The target was subunit R of a restriction endonuclease from Cylindrospermopsis, possibly just one domain of that protein. Its binding site was largely helical, with adjoining strands and loops, and combined aromatic and aliphatic surface with many charged side chains. The binder was a 63-residue minibinder. All structures and effects on binding described here were inferred by computation, not observed.

Target sequence: MEKLTLSKISKADLKRFVQLEEKGIGSYEWLNLESITITQDEQQQVGYIQSHLLNYSIHLMNEATIWARGIYPFLLLAERGKIQALAEVLLQAKYPQFELEGIADGLLARSVVDSVEVPYLVVVEAKKGLDNQNPLSQLYGQLLAAGRLNWQEDRQDPQEVYGCYTIADVWTFVHGKIEGMESEKLRMELEFSREYSSKNEGEIILKILKKIVTNHINVH

Starting binder sequence: NIPAAMEAILRLGRFLRHALAEAGPGEGELIDALYAAMSVALDIYAELREEYKEERRRRERRQ

In silico complex, binder last:
């Protein structure tokens, strides 16, 4: 019916179709890292990423360099089994009253023979800095798109999808719980992490990514 | 084409990550070489990504 482009989407656009419940920052179970370890090689590779971010002025880096040096390598370290780090992935999802279309900067998802498949576990929205385009609205659209695509495969309601948005080296993780997939009362509940600096907290960032991926693999 | 080149670089990055994970103590020169190769791969990816986004912007302006 109405087509919403992820790169232009606003929170007002989403609220016409989705009840957003933003629960804010909290101590959620998906942020409990007590069972998550990093190996010695992962620690060394995180150290390499952080050394580059600390030794170069990140505000002089363009967005593509921030992505390649400061974001993608963390996603790559979180790969397990068939879950792979992917970039520049088209998301197309149709809800009863609207459809979503756009490009996700990054994705942790199942990949078979270089083909992106469900489930989509983590969507990534990356920005160089704060500007008039709110990364949060774009991430919300990506969560809704990924959740719809996952629902089409397993028909589970609610659907849970994770995301993160970055502004330069600062990461915020988001958990989206989407329910009412066949209802006109579509609802998304959102939980937020605190901010993490990849320059100094790269191991925590990796642990969160690993928690999401390994919890999926252990259940499936 | 640019998307295919980007995908090839991501596969190279994945290979280098695994090679780093398998390198053992006393392989310091190999580890240094693998990090140097990773640095080059990531720089190439950044250049390709920027060109890809600019090409998309040019196509959208012509339409």

The binder's first helix lay against target Q45, Y72 and L76, and its second against Y48, A64, W67 and R69. Each mutant was compared with the parent, the best design up to that point.

## Mutant 1: L10F and Y35W

Predicted affinity went down with L10F and Y35W. In the first helix, L10 had touched target Y72, and phenylalanine extended that contact to A85, L86 and A87. In the second, tryptophan stayed against target Y48 but lost the backbone-mediated hydrogen bond of Y35. The broader contact brought no net benefit, though neither mutation could be blamed individually.

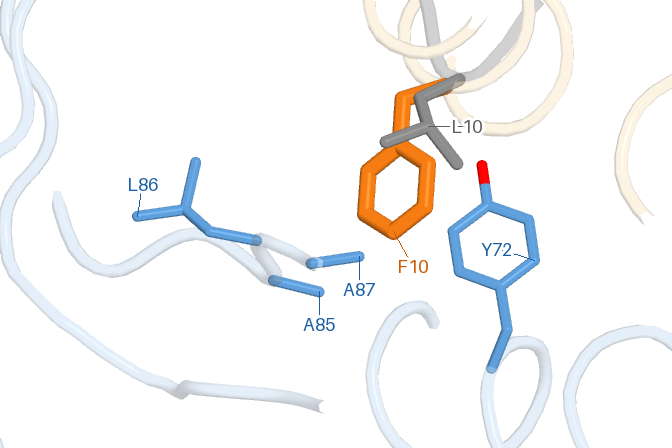
L10F near target Y72, A85, L86 and A87, with the old side chain gray, the new one orange and target residues blue. Only one of the repeated predictions is pictured each time, with dashes for its possible hydrogen bonds; a bond that most other predictions lack is treated as absent in the text.

## Mutant 2: L10A

Modelled binding deteriorated sharply after L10A, and the binder could no longer be placed reliably. Alanine was probably too short to cover the ring of target Y72 as leucine had.

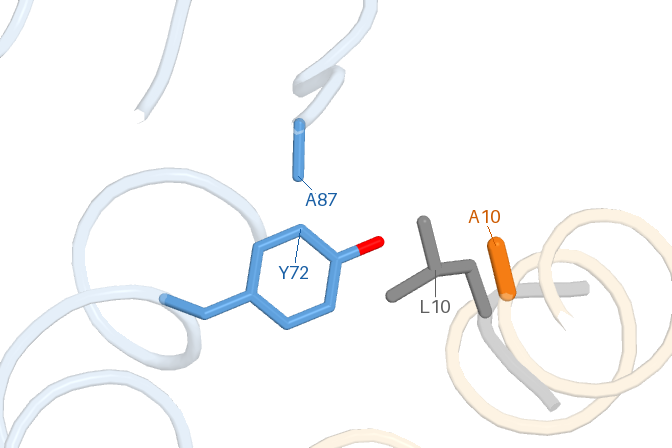
L10A with target Y72 and A87.

## Mutant 3: Y35W and K53N

There was reason to expect that Y35W with K53N left binding about the same. W35 touched target Y48 and I49, while neutral N53, in the second helix, gave up the salt bridge to target E63. Small nonpolar gains elsewhere may have offset the lost polar contacts. The parent was retained.

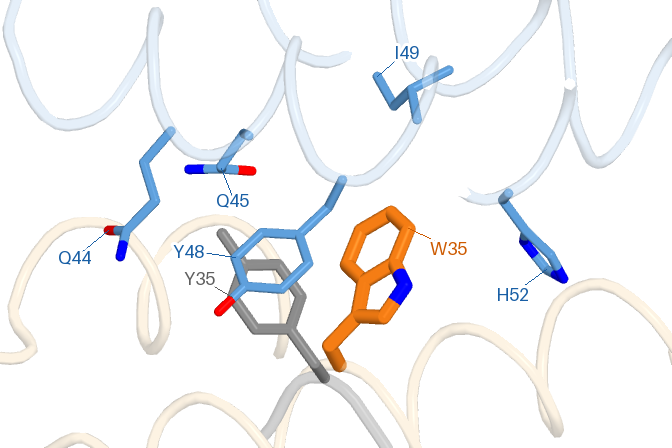
Y35W among target Q44, Q45, Y48, I49 and H52.

## Mutant 4: A46D

Adding A46D was predicted to make binding far weaker, and no dependable complex emerged. In the second helix, A46 had sat against target A64. A carboxylate in so close a space would probably be both crowded and poorly hydrated.

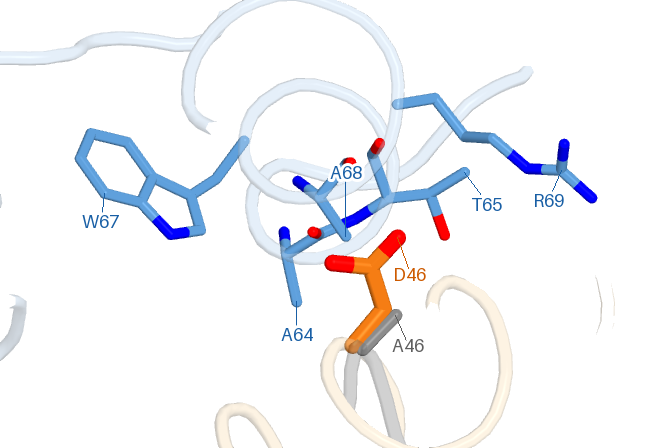
A46D overlaid on the parent's pose, near target A64, T65 and W67.

## Mutant 5: P3Y

The P3Y mutant was expected to bind on par with the parent. Proline, near the start of the first helix, had made no steady contact, whereas tyrosine lay against target E88 and hydrogen-bonded to its backbone. Binder R56 lost its salt bridge to that same glutamate, perhaps cancelling the gain. The mutation was not kept.

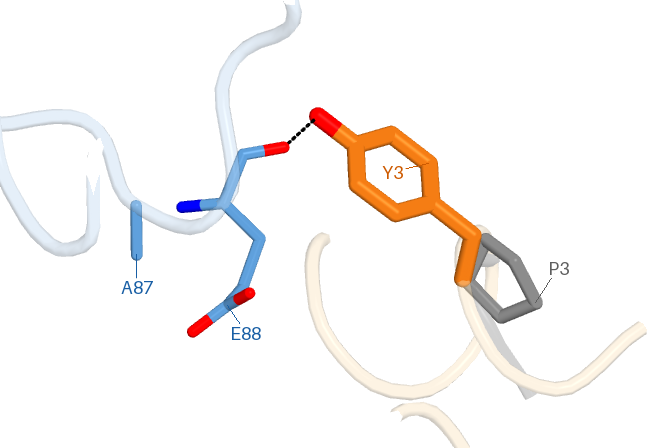
P3Y beside target A87 and E88.

## Mutant 6: D43F and Y45K

With D43F and Y45K, the binder was computed to grip the target far less tightly, and its position became uncertain. The mutations removed the charge with which D43 had paired with target R69 and the ring that Y45 had set against target W67. Either loss in the second helix could have been responsible.

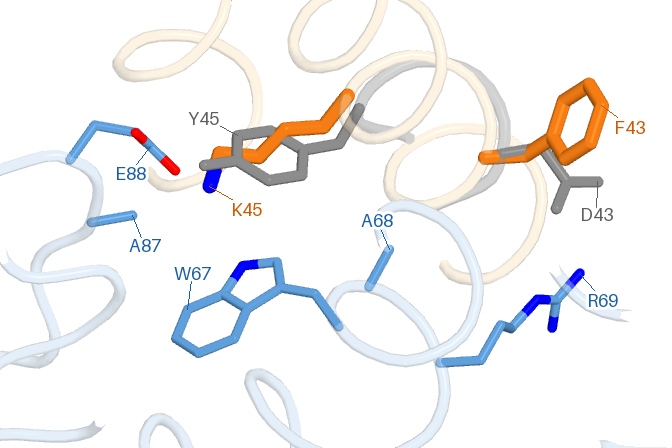
Y45K and D43F overlaid on the parent's pose, near target W67, A68 and R69.

## Mutant 7: D43Q and Y52K

Predicted affinity fell steeply with D43Q and Y52K, leaving no trustworthy arrangement. Glutamine is polar but cannot form the salt bridge to target R69. Since Y52, further along the second helix, had only grazed target E88, the missing acid was the likelier cause, although it was not tested alone.

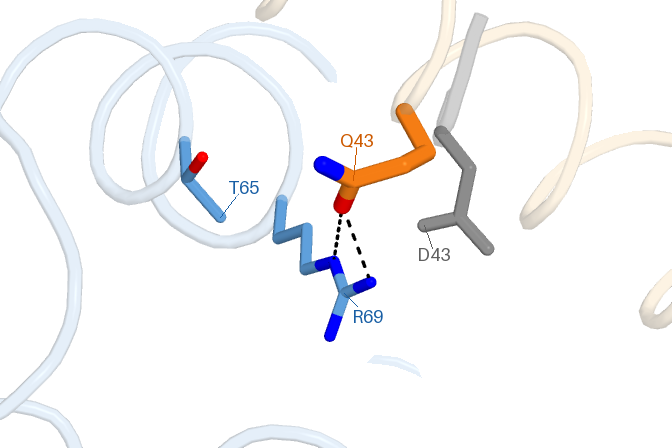
D43Q with target T65 and R69.

## Mutant 8: L20V

Modelled binding deteriorated greatly after L20V, with no well-defined complex. L20, late in the first helix, had rested on target Q45. Valine is shorter and, being branched next to the backbone, less suited to a helix, so reach or helical stability may have suffered.

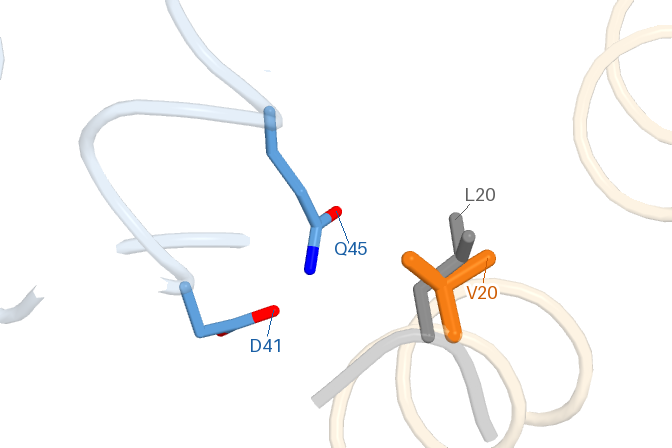
L20V near target D41 and Q45.

## Mutant 9: D43L and A46V

There was reason to expect much weaker binding from D43L with A46V, as the binder found no consistent placement. Leucine offered no charge to target R69, and valine added bulk where alanine had met target A64. Their separate costs could not be resolved.

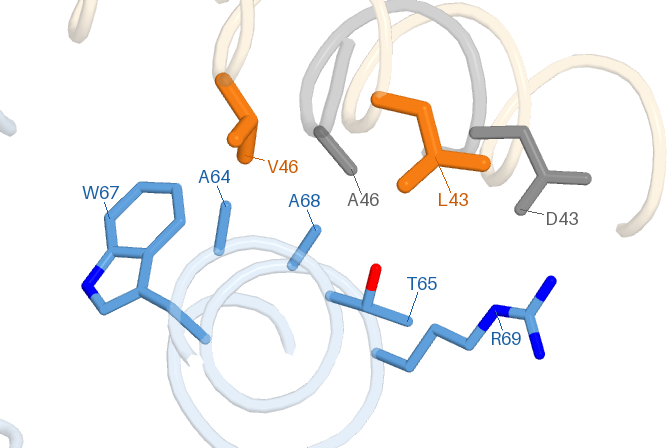
A46V and D43L with target A64, T65 and R69.

## Mutant 10: A21R, Y45F and E50Y

Introducing A21R, Y45F and E50Y was predicted to weaken binding severely, and the docking was unreliable. In the parent, A21 of the first helix had touched target D41, Y45 had met W67, and E50 had brushed A64. The larger residues at 21 and 50 may have crowded the interface, or the hydroxyl of Y45 may have mattered, but the contacts did not distinguish these possibilities.

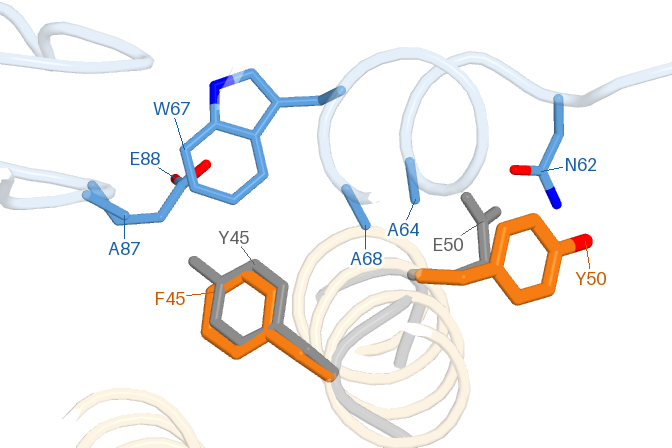
Y45F and E50Y near target N62, A64, W67 and A68.

## Mutant 11: L10F and A46L

The mutant carrying L10F and A46L was expected to bind far more weakly than the parent, and it yielded no credible complex. Both enlarged nonpolar side chains, facing target Y72 and A64 respectively. Because F10 had been accommodated in the first mutant, albeit with lower predicted affinity, crowding at position 46 was the stronger suspect.

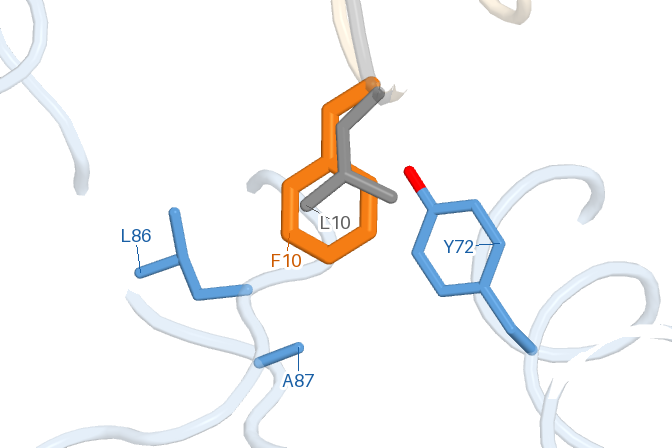
L10F overlaid on the parent's pose, beside target Y72, L86 and A87.

## Mutant 12: R11Q and R14Y

With R11Q and R14Y, the binder's computed grip was much looser and its location unclear. In the first helix, R11 had formed a salt bridge with target D114. R14 had paired with E79, lain along L76 and hydrogen-bonded to the backbone of A85. Losing both positive charges probably left this acidic patch without partners.

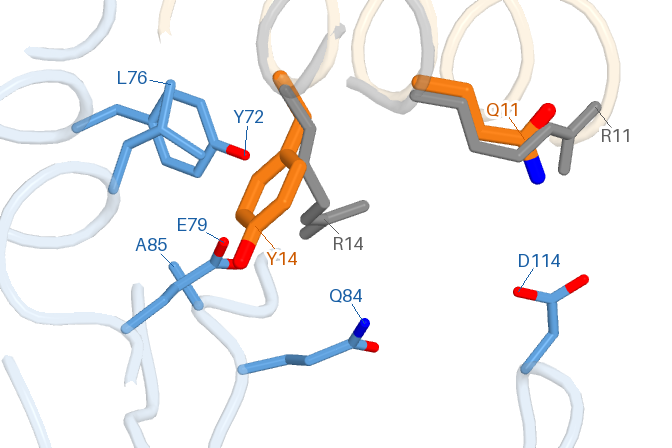
R14Y and R11Q overlaid on the parent's pose, near target L76, E79, A85 and D114.

## Mutant 13: R14F and L42I

Predicted affinity dropped heavily with R14F and L42I, and no binding mode could be trusted. Phenylalanine might cover target L76 but could not reproduce arginine's bonds to E79 and A85. Isoleucine also reshaped the second-helix side chain that had rested on target R69, so the loss could not be assigned to position 14 alone.

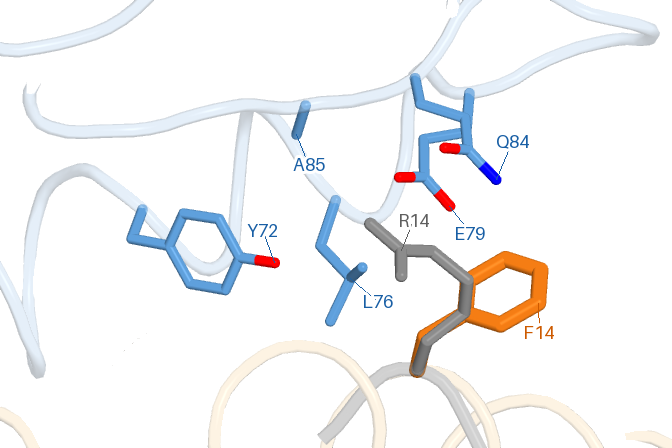
R14F overlaid on the parent's pose, near target L76, E79 and A85.

## Mutant 14: P3Y, E7Q and R62G

Modelled binding improved greatly after P3Y, E7Q and R62G, and this mutant became the parent. Y3 again engaged target E88. E7, in the first helix, had lain near the like charge of target D114, whereas neutral Q7 hydrogen-bonded to the backbone of A87. Position 62 made no steady contact before or after. Elsewhere, binder Y45 gained a hydrogen bond to target W67 and contact with A68, and binder K53 switched from E63 to D105.

Since P3Y alone had changed little, relief of repulsion by E7Q was a plausible explanation, but the mutations may have acted together.

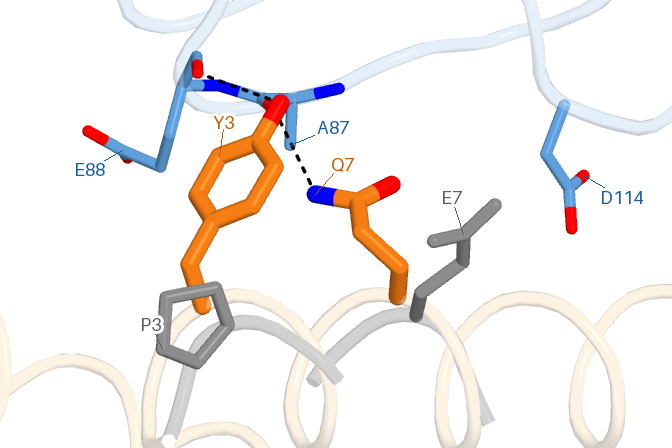
E7Q and P3Y with target A87, E88 and D114.

## Mutant 15: R11W

There was reason to expect that R11W made binding weaker. Tryptophan hydrogen-bonded to target D114 in place of the salt bridge, and binder Y45 lost its new contacts with W67 and A68. A neutral donor appeared to be a poorer partner for the aspartate than a positive charge.

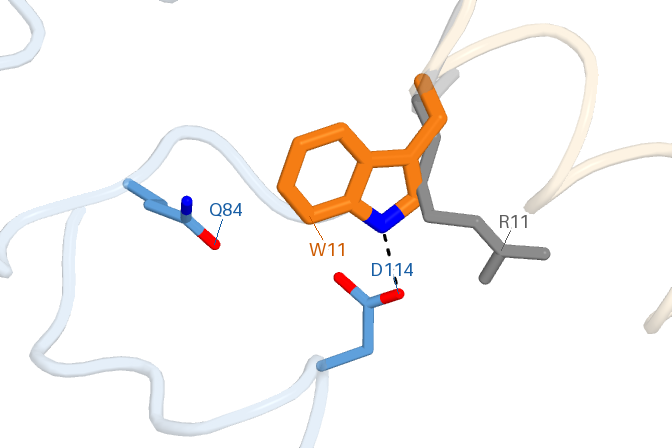
R11W near target Q84 and D114.

## Mutant 16: A37S

Adding A37S was predicted to make binding tighter, and it was carried forward. Neither alanine nor serine at this second-helix position touched the target steadily. Neighbouring M38 gained contact with target Y48, and S39 a hydrogen bond to it, suggesting a small adjustment of the helix. The contacts did not reveal how serine would cause this.

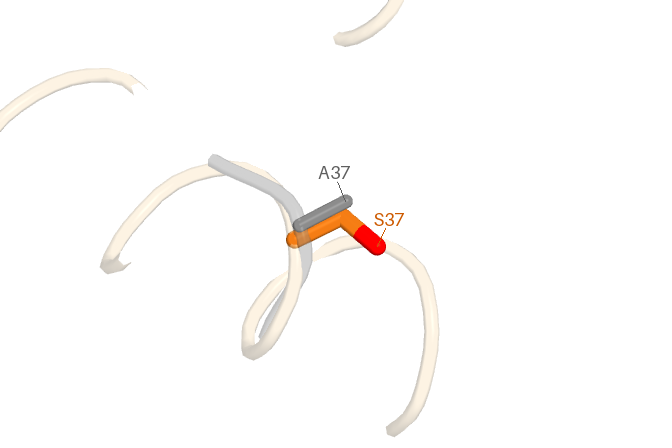
A37S, with no target residue close enough to be drawn.

## Mutant 17: G13L and S39D

The mutant with G13L and S39D was expected to bind more strongly than the parent, and it took the parent's place. In the first helix, G13 had scarcely reached target L76, while leucine added nonpolar cover for Y72. D39 preserved hydrogen bonding to target Y48 and added a salt bridge to R69, joining binder D43 at that arginine. Both changes were chemically complementary, but neither was tested separately.

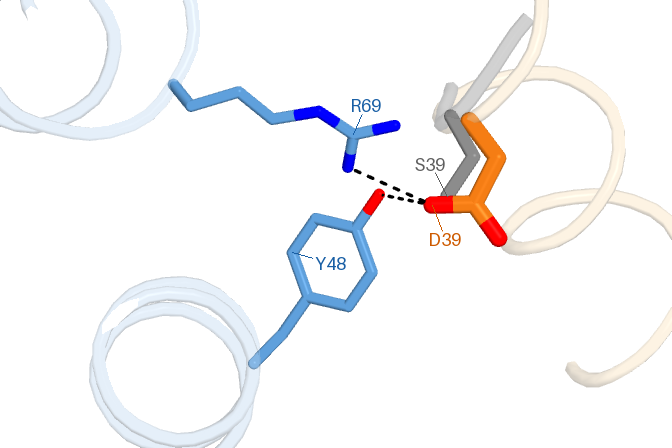
S39D with target Y48 and R69.

## Mutant 18: K53R

The K53R form of the binder was computed to grip the target about as tightly as the parent. Lysine had paired with target D105, and arginine bridged both D105 and E88. The extra pairing may have added little because binder R49 already engaged these acids. The mutation was not adopted.

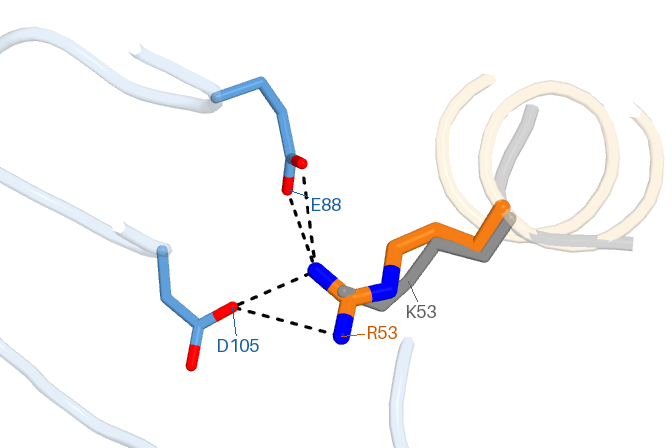
K53R beside target E88 and D105.

## What the predictions favored

The best design was mutant 17, which carried P3Y, E7Q, G13L, A37S, S39D and R62G. It was predicted to bind far better than the starting design, with a confidently modelled interface.

Final binder sequence: NIYAAMQAILRLLRFLRHALAEAGPGEGELIDALYASMDVALDIYAELREEYKEERRRRERGQ

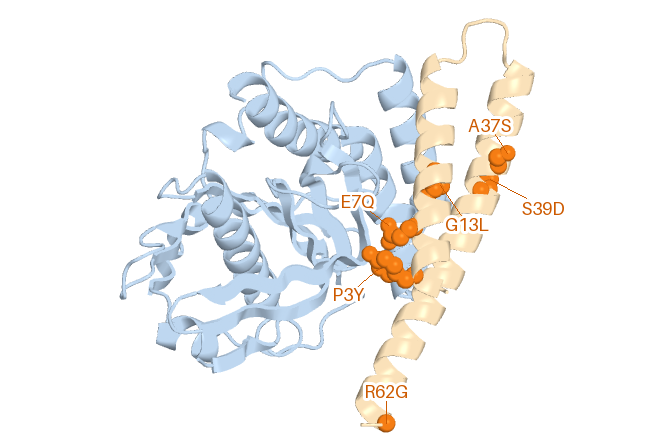
The final complex, with the target pale blue, the binder pale orange and side chains that differ from the start as orange spheres.

On the binder's first helix, the predictions favored leucines at 10 and 13 against target Y72, leucine at 20 against Q45, and arginines at 11 and 14 facing D114 and E79. Neutral Q7 and aromatic Y3 engaged the target's strand at A87 and E88, although their advantage appeared only in combination with R62G.

On the second helix, they favored acids at 39 and 43 around target R69, tyrosine at 45 against W67, a small alanine at 46 near A64 and T65, and basic residues such as R49 and K53 toward E88 and D105. Y35, M38 and L42 covered target Y48, with serine at 37 helping, apparently indirectly.

The clearest changes to avoid, each predicted to weaken binding on its own, were shortening L10 or L20, placing an acid at 46, and exchanging R11 for tryptophan. Combined mutations also argued, less directly, against enlarging A46, removing the charge of D43 or R14, or leaving an acid at 7 beside target D114.